# An antibody Fv against phosphoribosyl-ATP pyrophosphatase

The starting design was an antibody Fv that sat across a loop and the neighbouring helices of its target, a phosphoribosyl-ATP pyrophosphatase from the Terrabacteria group. All structures and binding outcomes here were computed, not measured.

Target sequence: MLRELESIIQDRKTNPREGSYTTTLFNAGIHKISQKVGEEAVEVIVAALGQTRAEQIGELSDLFYHTFVLMAQLDLTLDDVEAELRKRHTR

Starting design: VH: QVQLVQSGAEVKKPGASVKVSCKASGYTSRHYFMHWVRQAPGQGLEWVGWIDIHDGPTFYAQKFRGRVTMTRDTSISTAYMELSRLRSDDTAVYYCARSSAFDDGQRMDYWGRGTLVTVSS VL: QAVLTQPPSVSGAPGQRVTISCTGSSSNNLGSDYVHWYQQLPGTAPKLLIYGDSNRASGVPDRFSGSKSGTSASLAITGLQAEDEADYYCQSYDSSLSALVFGGGTQLTVL

The two are predicted to dock like this:
Amino acid sequence: MLRELESIIQDRKTNPREGSYTTTLFNAGIHKISQKVGEEAVEVIVAALGQTRAEQIGELSDLFYHTFVLMAQLDLTLDDVEAELRKRHTR
Amino acid sequence: QVQLVQSGAEVKKPGASVKVSCKASGYTSRHYFMHWVRQAPGQGLEWVGWIDIHDGPTFYAQKFRGRVTMTRDTSISTAYMELSRLRSDDTAVYYCARSSAFDDGQRMDYWGRGTLVTVSS
Amino acid sequence: QAVLTQPPSVSGAPGQRVTISCTGSSSNNLGSDYVHWYQQLPGTAPKLLIYGDSNRASGVPDRFSGSKSGTSASLAITGLQAEDEADYYCQSYDSSLSALVFGGGTQLTVL
């Protein structure tokens, strides 16, 4: 699913759609996208400290979504992140 | 579980306005679109528009621009649709329906039971 | 005329297979947009049945399936049951209208 989400977001970047939330993020640019990542990260912390499992999963999913939008804006991929993580682990 | 509870039936005269509410509960994410979809008696579904509950932006079908206003009150998890300058062909059941804001396919995974709005002289 | 064209009605006997088509116009390319299907039982709100062309919504039996090819989508129902008698709608995004659009609906009768 995460690789499929990456592909969907990358496609929306090259094929804008009126009424798309993702298109509004790309049109607004790096500062707005970065702000949304920060907001979702804080909401994950709030969920971890006092909310239900369902709410925690929801806020993590929202964080991953905006992180993938940020990665697309910066021209970074899941492969880039996985390659870096593999370098850090012997197993 | 997500539930969408709509306000009761309305009877209006031509030229009036109507405001329908949709209260959400059982919420797992705060960032969703609330869609409004209407169905005239014996007819199919017609999309009216959506409101981004989290951020406030709206997106209306061209047919309704200038007559529809969608708002929300996040403190009570309630979305509103107001339709003005009513005509007899606005008689329909008005449904609220939810989609994830992040789903560009915009599948409507939860629906209210509908609010009948009757416009008659 | 509806942007997405569906047959007004289909019928089948219990246990049979039926298909319901949803065809885009030249101005609406279903090939690049997801198609969703909704079931509306008599007197009730619509319910999500199939999303993203072919994925079953939670709790939907595997005798319901969706597919899409080119400008046409299809809902197939096998092993028809009396409770499948309902109206069925396809839905997609139309880029030329910048809007979500529904098909005109198909009334399924189980004989």

Numbering runs sequentially along each chain, without an antibody scheme. Binder residues are marked heavy or light, and unmarked residues belong to the target.

Along the target loop, light D33 formed a salt bridge with R17, light Y93 and light S98 hydrogen-bonded to E18, and heavy W50 and heavy F59 lay against G19. On the helices, heavy D104 paired with R12, heavy D55 paired with K36, and heavy H31 and heavy F102 rested on Y21.

## CDR-H3 and the surface around Y21

The first mutant combined heavy F102W and heavy R107E in CDR-H3. The phenylalanine had packed against Y21, D62, Y65 and H66, while the arginine had no lasting contact. The mutant was predicted to bind worse than the start and was dropped. Tryptophan added a backbone hydrogen bond with T22 but lost H66, and heavy D104 lost its backbone bond to R17. The larger ring may have disturbed CDR-H3, though the charge reversal could also have contributed.

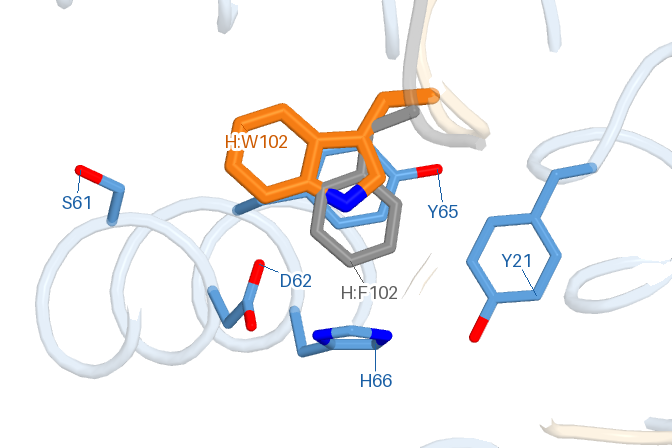
Heavy F102W is shown with the old side chain gray, the new one orange, and target residues including Y21, Y65 and H66 blue. Here and below, any dashes link polar atoms that lie close in one sampled model; only those that persist from model to model count as bonds in the text.

Next came heavy H31G, heavy F102I and light S32R. Both heavy residues had leaned on Y21, and the serine in CDR-L1 had grazed R17. Predicted to bind better, this became the best design so far. The pose shifted, and light R32 formed a salt bridge with D11 and lay against N15. Isoleucine kept Y21 and Y65, while glycine made no stable contact. Heavy R30 paired with E40 and heavy R65 with E18, so new charge pairs plausibly outweighed the lost packing.

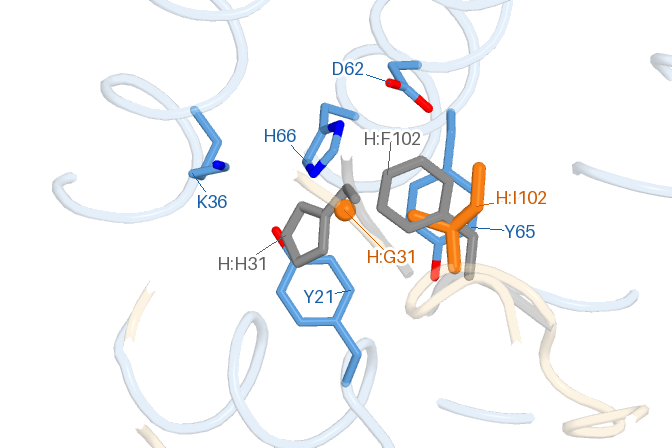
Heavy F102I and heavy H31G are shown with Y21, K36, D62, Y65 and H66.

Heavy S100D and light L97V replaced two residues that had no regular contact with the target. The mutant was predicted to bind about as well as the best design so far and was not kept. Neither new side chain engaged the target, which probably explains the indifference.

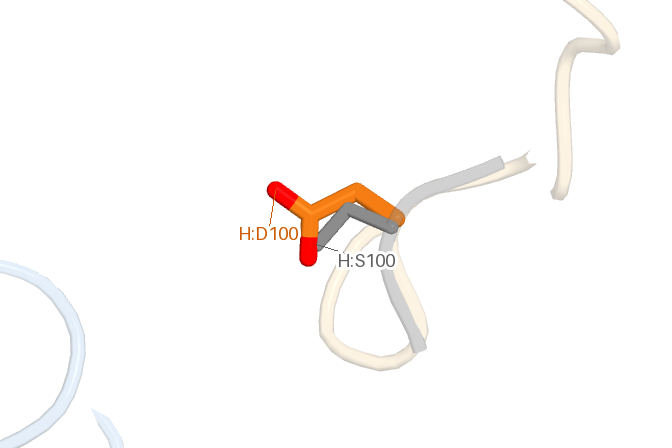
Heavy S100D is shown with no target residue near enough to draw.

Heavy F33W, heavy I102Y and light Y34V followed. The phenylalanine had brushed G19 and Y21, the isoleucine had rested on Y21 and Y65, and the tyrosine had just reached I8. This combination was predicted to bind worse and was set aside. Heavy W33 packed against S20 and Y21, heavy Y102 added D62 and H66, and light V34 lost touch with the target. The wider contact did not explain the decline.

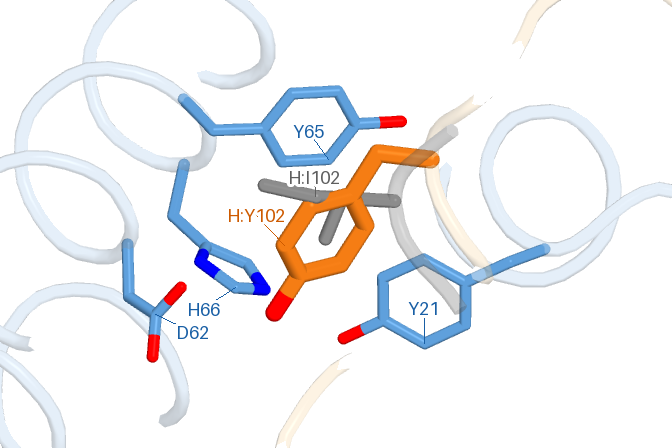
Heavy I102Y appears beside Y21, D62, Y65 and H66.

## The stretch from R12 to Y21

Heavy W50Y, heavy D104N and heavy G105A were made together. The tryptophan had covered G19 and the glycine had skimmed R17. The aspartate had touched I8, paired with R12 and made a backbone hydrogen bond to R17. The result was predicted to bind far worse and was discarded. No reliable pose emerged, so its contacts could not be read. Removing the charge opposite R12 is one possible cause, and restricting a flexible glycine position is another.

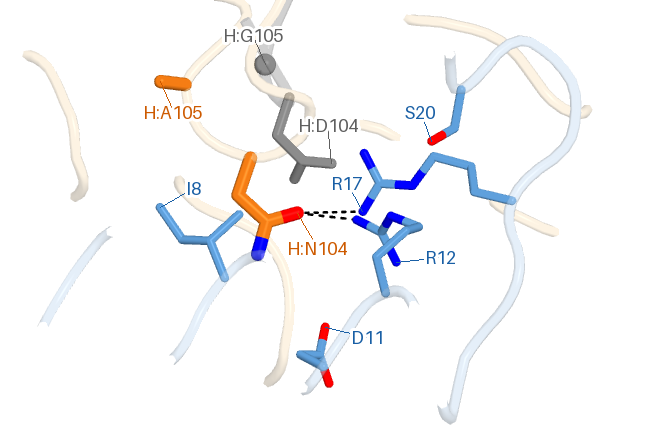
Heavy D104N and heavy G105A are drawn with I8, D11, R12, R17 and S20.

Heavy G31H restored histidine where glycine had no steady partner, and heavy W50Q replaced the ring lying on G19. The pair was predicted to bind better, and both replacements were carried forward. Histidine now met K36 and hydrogen-bonded to E40, instead of packing against Y21 as it originally had. Glutamine hydrogen-bonded to the backbone of G19, a natural match for a residue with no side chain to grip. These bonds apparently made up for the lost salt bridges of heavy R30 to E40 and heavy R65 to E18.

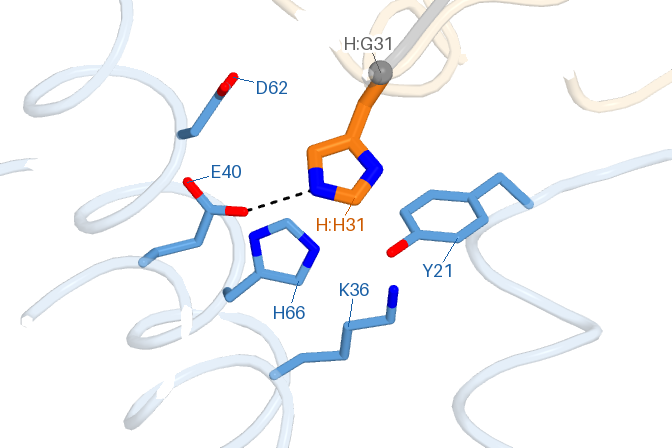
Heavy G31H is shown among Y21, K36, E40, D62 and H66.

Heavy F33E and heavy A101V changed two residues that both lay against Y21. This mutant was predicted to bind far worse and went no further. Valine kept that packing, but glutamate only grazed G19 and Y21, and light R32 lost its bridge to D11. Trading an aromatic neighbour of Y21 for a carboxylate with no charged partner was probably costly.

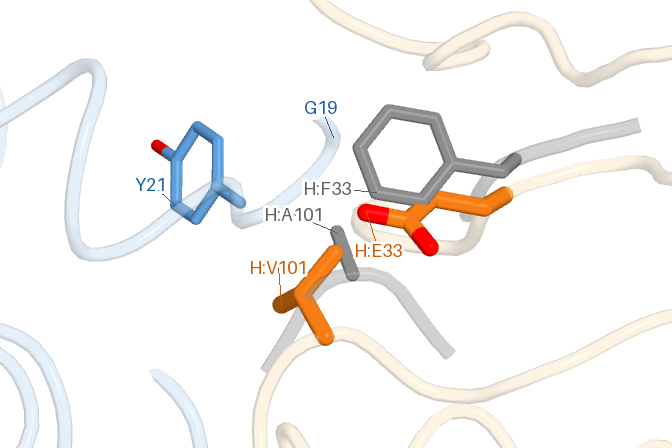
Heavy F33E and heavy A101V appear with G19 and Y21.

## The charged helix from K36 to E43

Heavy H54R replaced a CDR-H2 histidine that hydrogen-bonded to K36, and heavy A101R replaced the alanine against Y21. With both, the Fv was predicted to bind better and became the best design so far. Heavy R54 bridged to E39 and E43, while heavy R101 packed against Y21 and hydrogen-bonded to it. Heavy H31 gained bonds to E59 and D62, although heavy R30 lost its bridges to E43 and E59. Both new arginines sat near the positive K36, but the surrounding acids likely offset that repulsion.

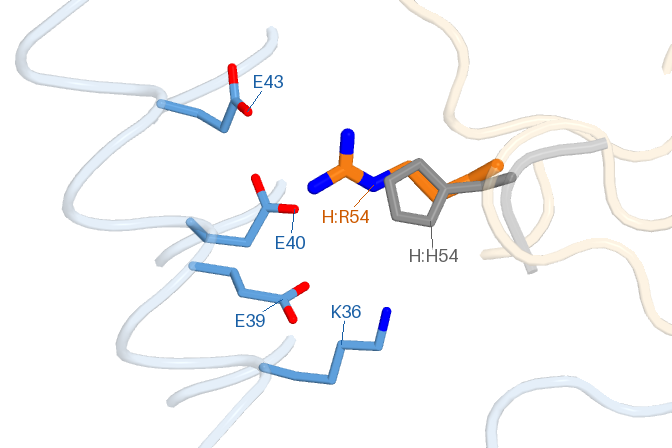
Heavy H54R is shown with K36, E39, E40 and E43.

The next mutant carried heavy Q50W, heavy R54D and heavy Q106S. Heavy Q50 had bonded to G19, heavy Q106 had only brushed it, and the arginine had held E39 and E43. It was predicted to bind far worse and was dropped. Aspartate paired with K36 but also sat close to E39 and E40, suggesting that this patch's acidity mattered more than its lysine. Tryptophan kept a bond to the G19 backbone, and serine scarcely reached R17.

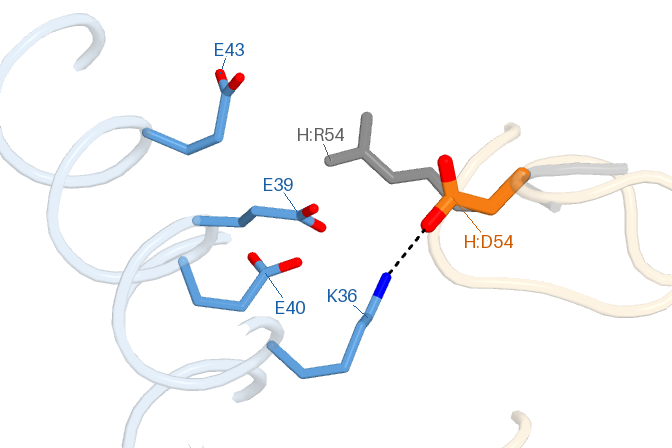
Heavy R54D is drawn beside K36, E39, E40 and E43.

Heavy H31N, heavy F59Y and heavy I102Y spanned the site. The histidine had bonded to E40, E59 and D62, the phenylalanine had covered E18 and G19, and the isoleucine had touched Y21 and Y65. Predicted to bind worse, the set was not kept. Asparagine made none of the histidine's bonds, a likely cost. Heavy Y59 preserved the old packing, heavy Y102 exchanged Y21 for D62, and the salt bridges to E43 and K36 disappeared.

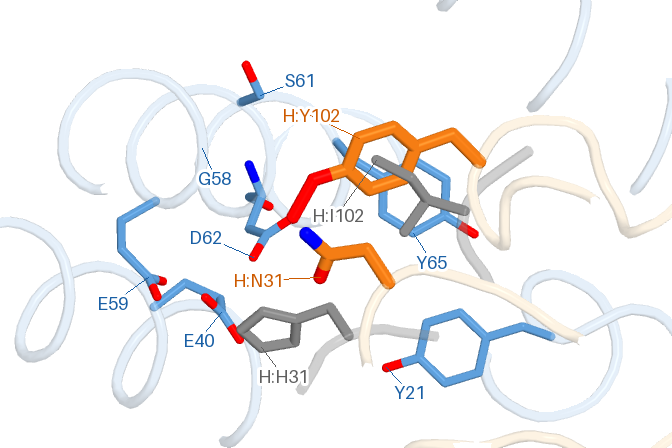
Heavy I102Y and heavy H31N appear with target residues including Y21, E40, E59, D62 and Y65.

## The loop at R17 and E18

Heavy D52S replaced an aspartate at the edge of Y21, and light Y93F altered a CDR-L3 tyrosine that lay on R17 and bonded to the E18 backbone. The mutant was predicted to bind far worse and was discarded. Phenylalanine kept the packing but, lacking a hydroxyl, lost the bond. Serine made no stable contact, and heavy H31, heavy D55 and heavy R101 each lost a polar interaction, so the aspartate may have helped to organize the heavy loops.

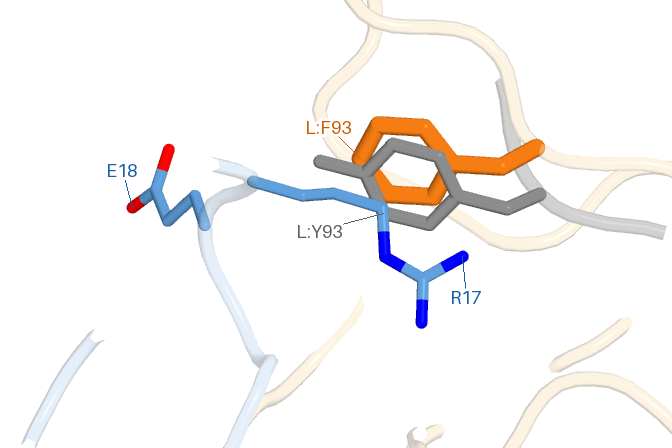
Light Y93F is shown with R17 and E18.

Heavy F59R removed the ring over E18 and G19, while light D33S removed the acid paired with R17. This Fv was predicted to bind far worse, leaving the best design so far unchanged. The pose moved, arginine found no steady partner, and serine only brushed E18. Contacts at heavy positions 33, 50 and 54 also broke, as though the grip on this loop had positioned the rest of the interface.

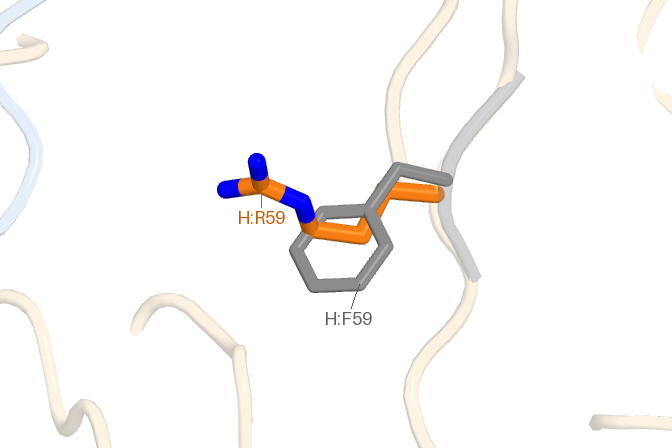
Heavy F59R is shown with the old binder laid onto the new pose and no target residue close enough to draw.

## The heavy loops around Y21 and Y65

Heavy Q50W, heavy R54G and heavy R101V replaced, respectively, the partners of the G19 backbone, of E39 and E43, and of Y21. Together they gave a mutant predicted to bind far worse, which was set aside. In a shifted pose, tryptophan and valine packed without hydrogen bonds, glycine made no lasting contact, and heavy H31 lost its bonds to E59 and D62. Nonpolar packing seemingly could not substitute for this polar network.

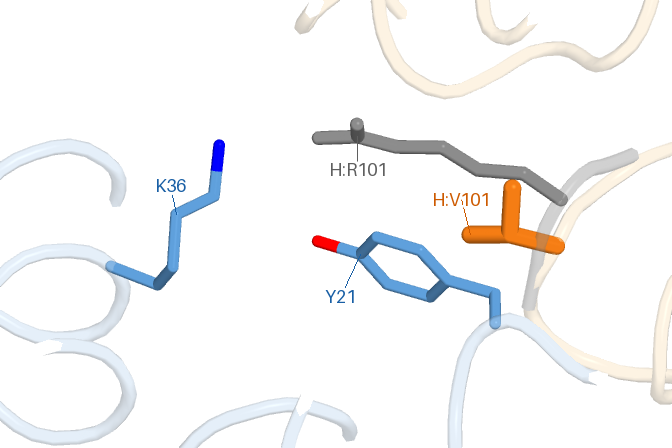
Heavy R101V appears beside Y21 and K36.

Heavy R101V was then paired with heavy I102F. The arginine had bonded to Y21, and the isoleucine had lain against Y21 and Y65. The pair was predicted to bind worse and was dropped. Valine again offered only packing, and phenylalanine reached D62, Y65 and H66 but not Y21. Heavy H31 lost the same two bonds as in the previous mutant, hinting that heavy R101 had helped to position it.

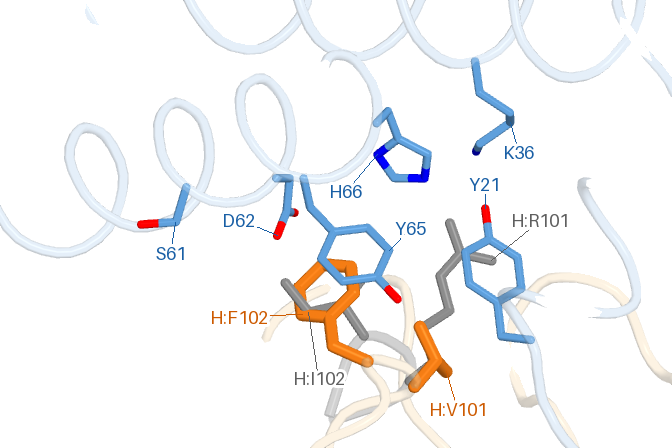
Heavy I102F and heavy R101V are drawn with Y21, K36, S61, D62, Y65 and H66.

Heavy R101W replaced the same arginine on Y21, and heavy Q106R replaced a glutamine in faint contact with G19. The mutant was predicted to bind far worse and was not retained. It had no dependable pose, so contacts could not explain the result, though crowding by two bulky side chains is conceivable.

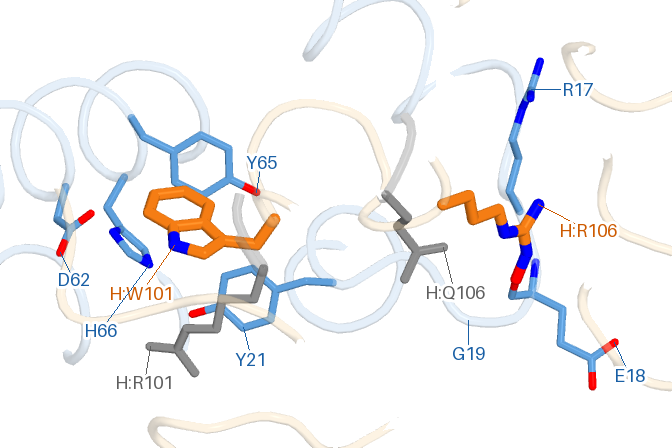
Heavy R101W and heavy Q106R appear with target residues including R17, G19, Y21 and Y65.

Heavy F59T changed the ring against E18 and G19, and heavy I102V changed the side chain against Y21 and Y65. Predicted to bind far worse, this mutant was also discarded. Threonine reached only G19 and valine only Y65, and the salt bridges to E39 and K36 were lost. Each smaller side chain was probably too short to span both partners.

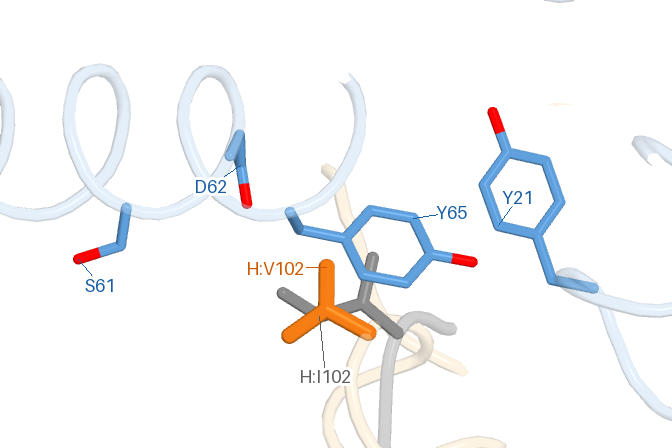
Heavy I102V is shown with Y21, S61, D62 and Y65.

Heavy F33L and heavy Q50L put leucines in place of the ring on Y21 and the amide bonded to G19. The Fv was predicted to bind far worse, and neither replacement was kept. Heavy L33 made no steady contact, heavy L50 only skimmed G19, and heavy I102 came away from Y21. Leucine has neither a flat ring nor a side-chain hydrogen-bonding group, which likely accounts for the losses.

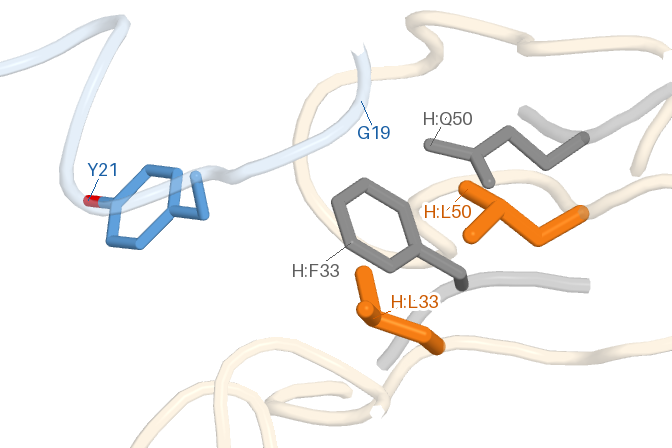
Heavy F33L and heavy Q50L are drawn with G19 and Y21.

## The whole interface

The best design overall carried heavy W50Q, heavy H54R, heavy A101R, heavy F102I and light S32R, with heavy H31 removed and later restored. It was predicted to bind far better than the start, and its interface was modelled with confidence.

Final design: VH: QVQLVQSGAEVKKPGASVKVSCKASGYTSRHYFMHWVRQAPGQGLEWVGQIDIRDGPTFYAQKFRGRVTMTRDTSISTAYMELSRLRSDDTAVYYCARSSRIDDGQRMDYWGRGTLVTVSS VL: QAVLTQPPSVSGAPGQRVTISCTGSSSNNLGRDYVHWYQQLPGTAPKLLIYGDSNRASGVPDRFSGSKSGTSASLAITGLQAEDEADYYCQSYDSSLSALVFGGGTQLTVL

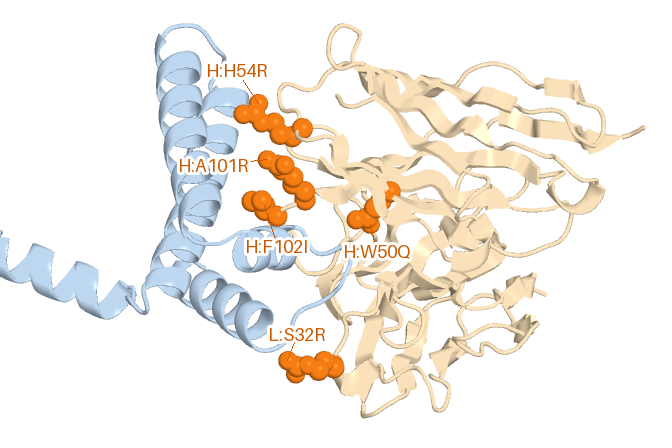
The final complex is shown with the target pale blue, the binder pale orange and the side chains that differ from the start as orange spheres.

Every mutant combined replacements, so the preferences of single positions remain inferences. On the acidic helices, the predictions favored arginine at heavy 54 facing E39 and E43, histidine at heavy 31 among E40, E59 and D62, and arginine at light 32 facing D11. Aspartates at heavy 55, heavy 104 and light 33 matched the basic K36, R12 and R17.

Around Y21, they favored phenylalanine at heavy 33, an arginine that could both pack and hydrogen-bond at heavy 101, and the medium-sized isoleucine at heavy 102. Along E18 and G19, they favored an aromatic ring at heavy 59, with glutamine at heavy 50 and tyrosine at light 93 bonding to the target backbone.

The predictions argued against placing an acid beside E39 and E40, neutralizing the partners of R12 and R17, removing hydrogen bonds to the loop backbone, and putting either an aromatic ring or the shorter valine at heavy 102.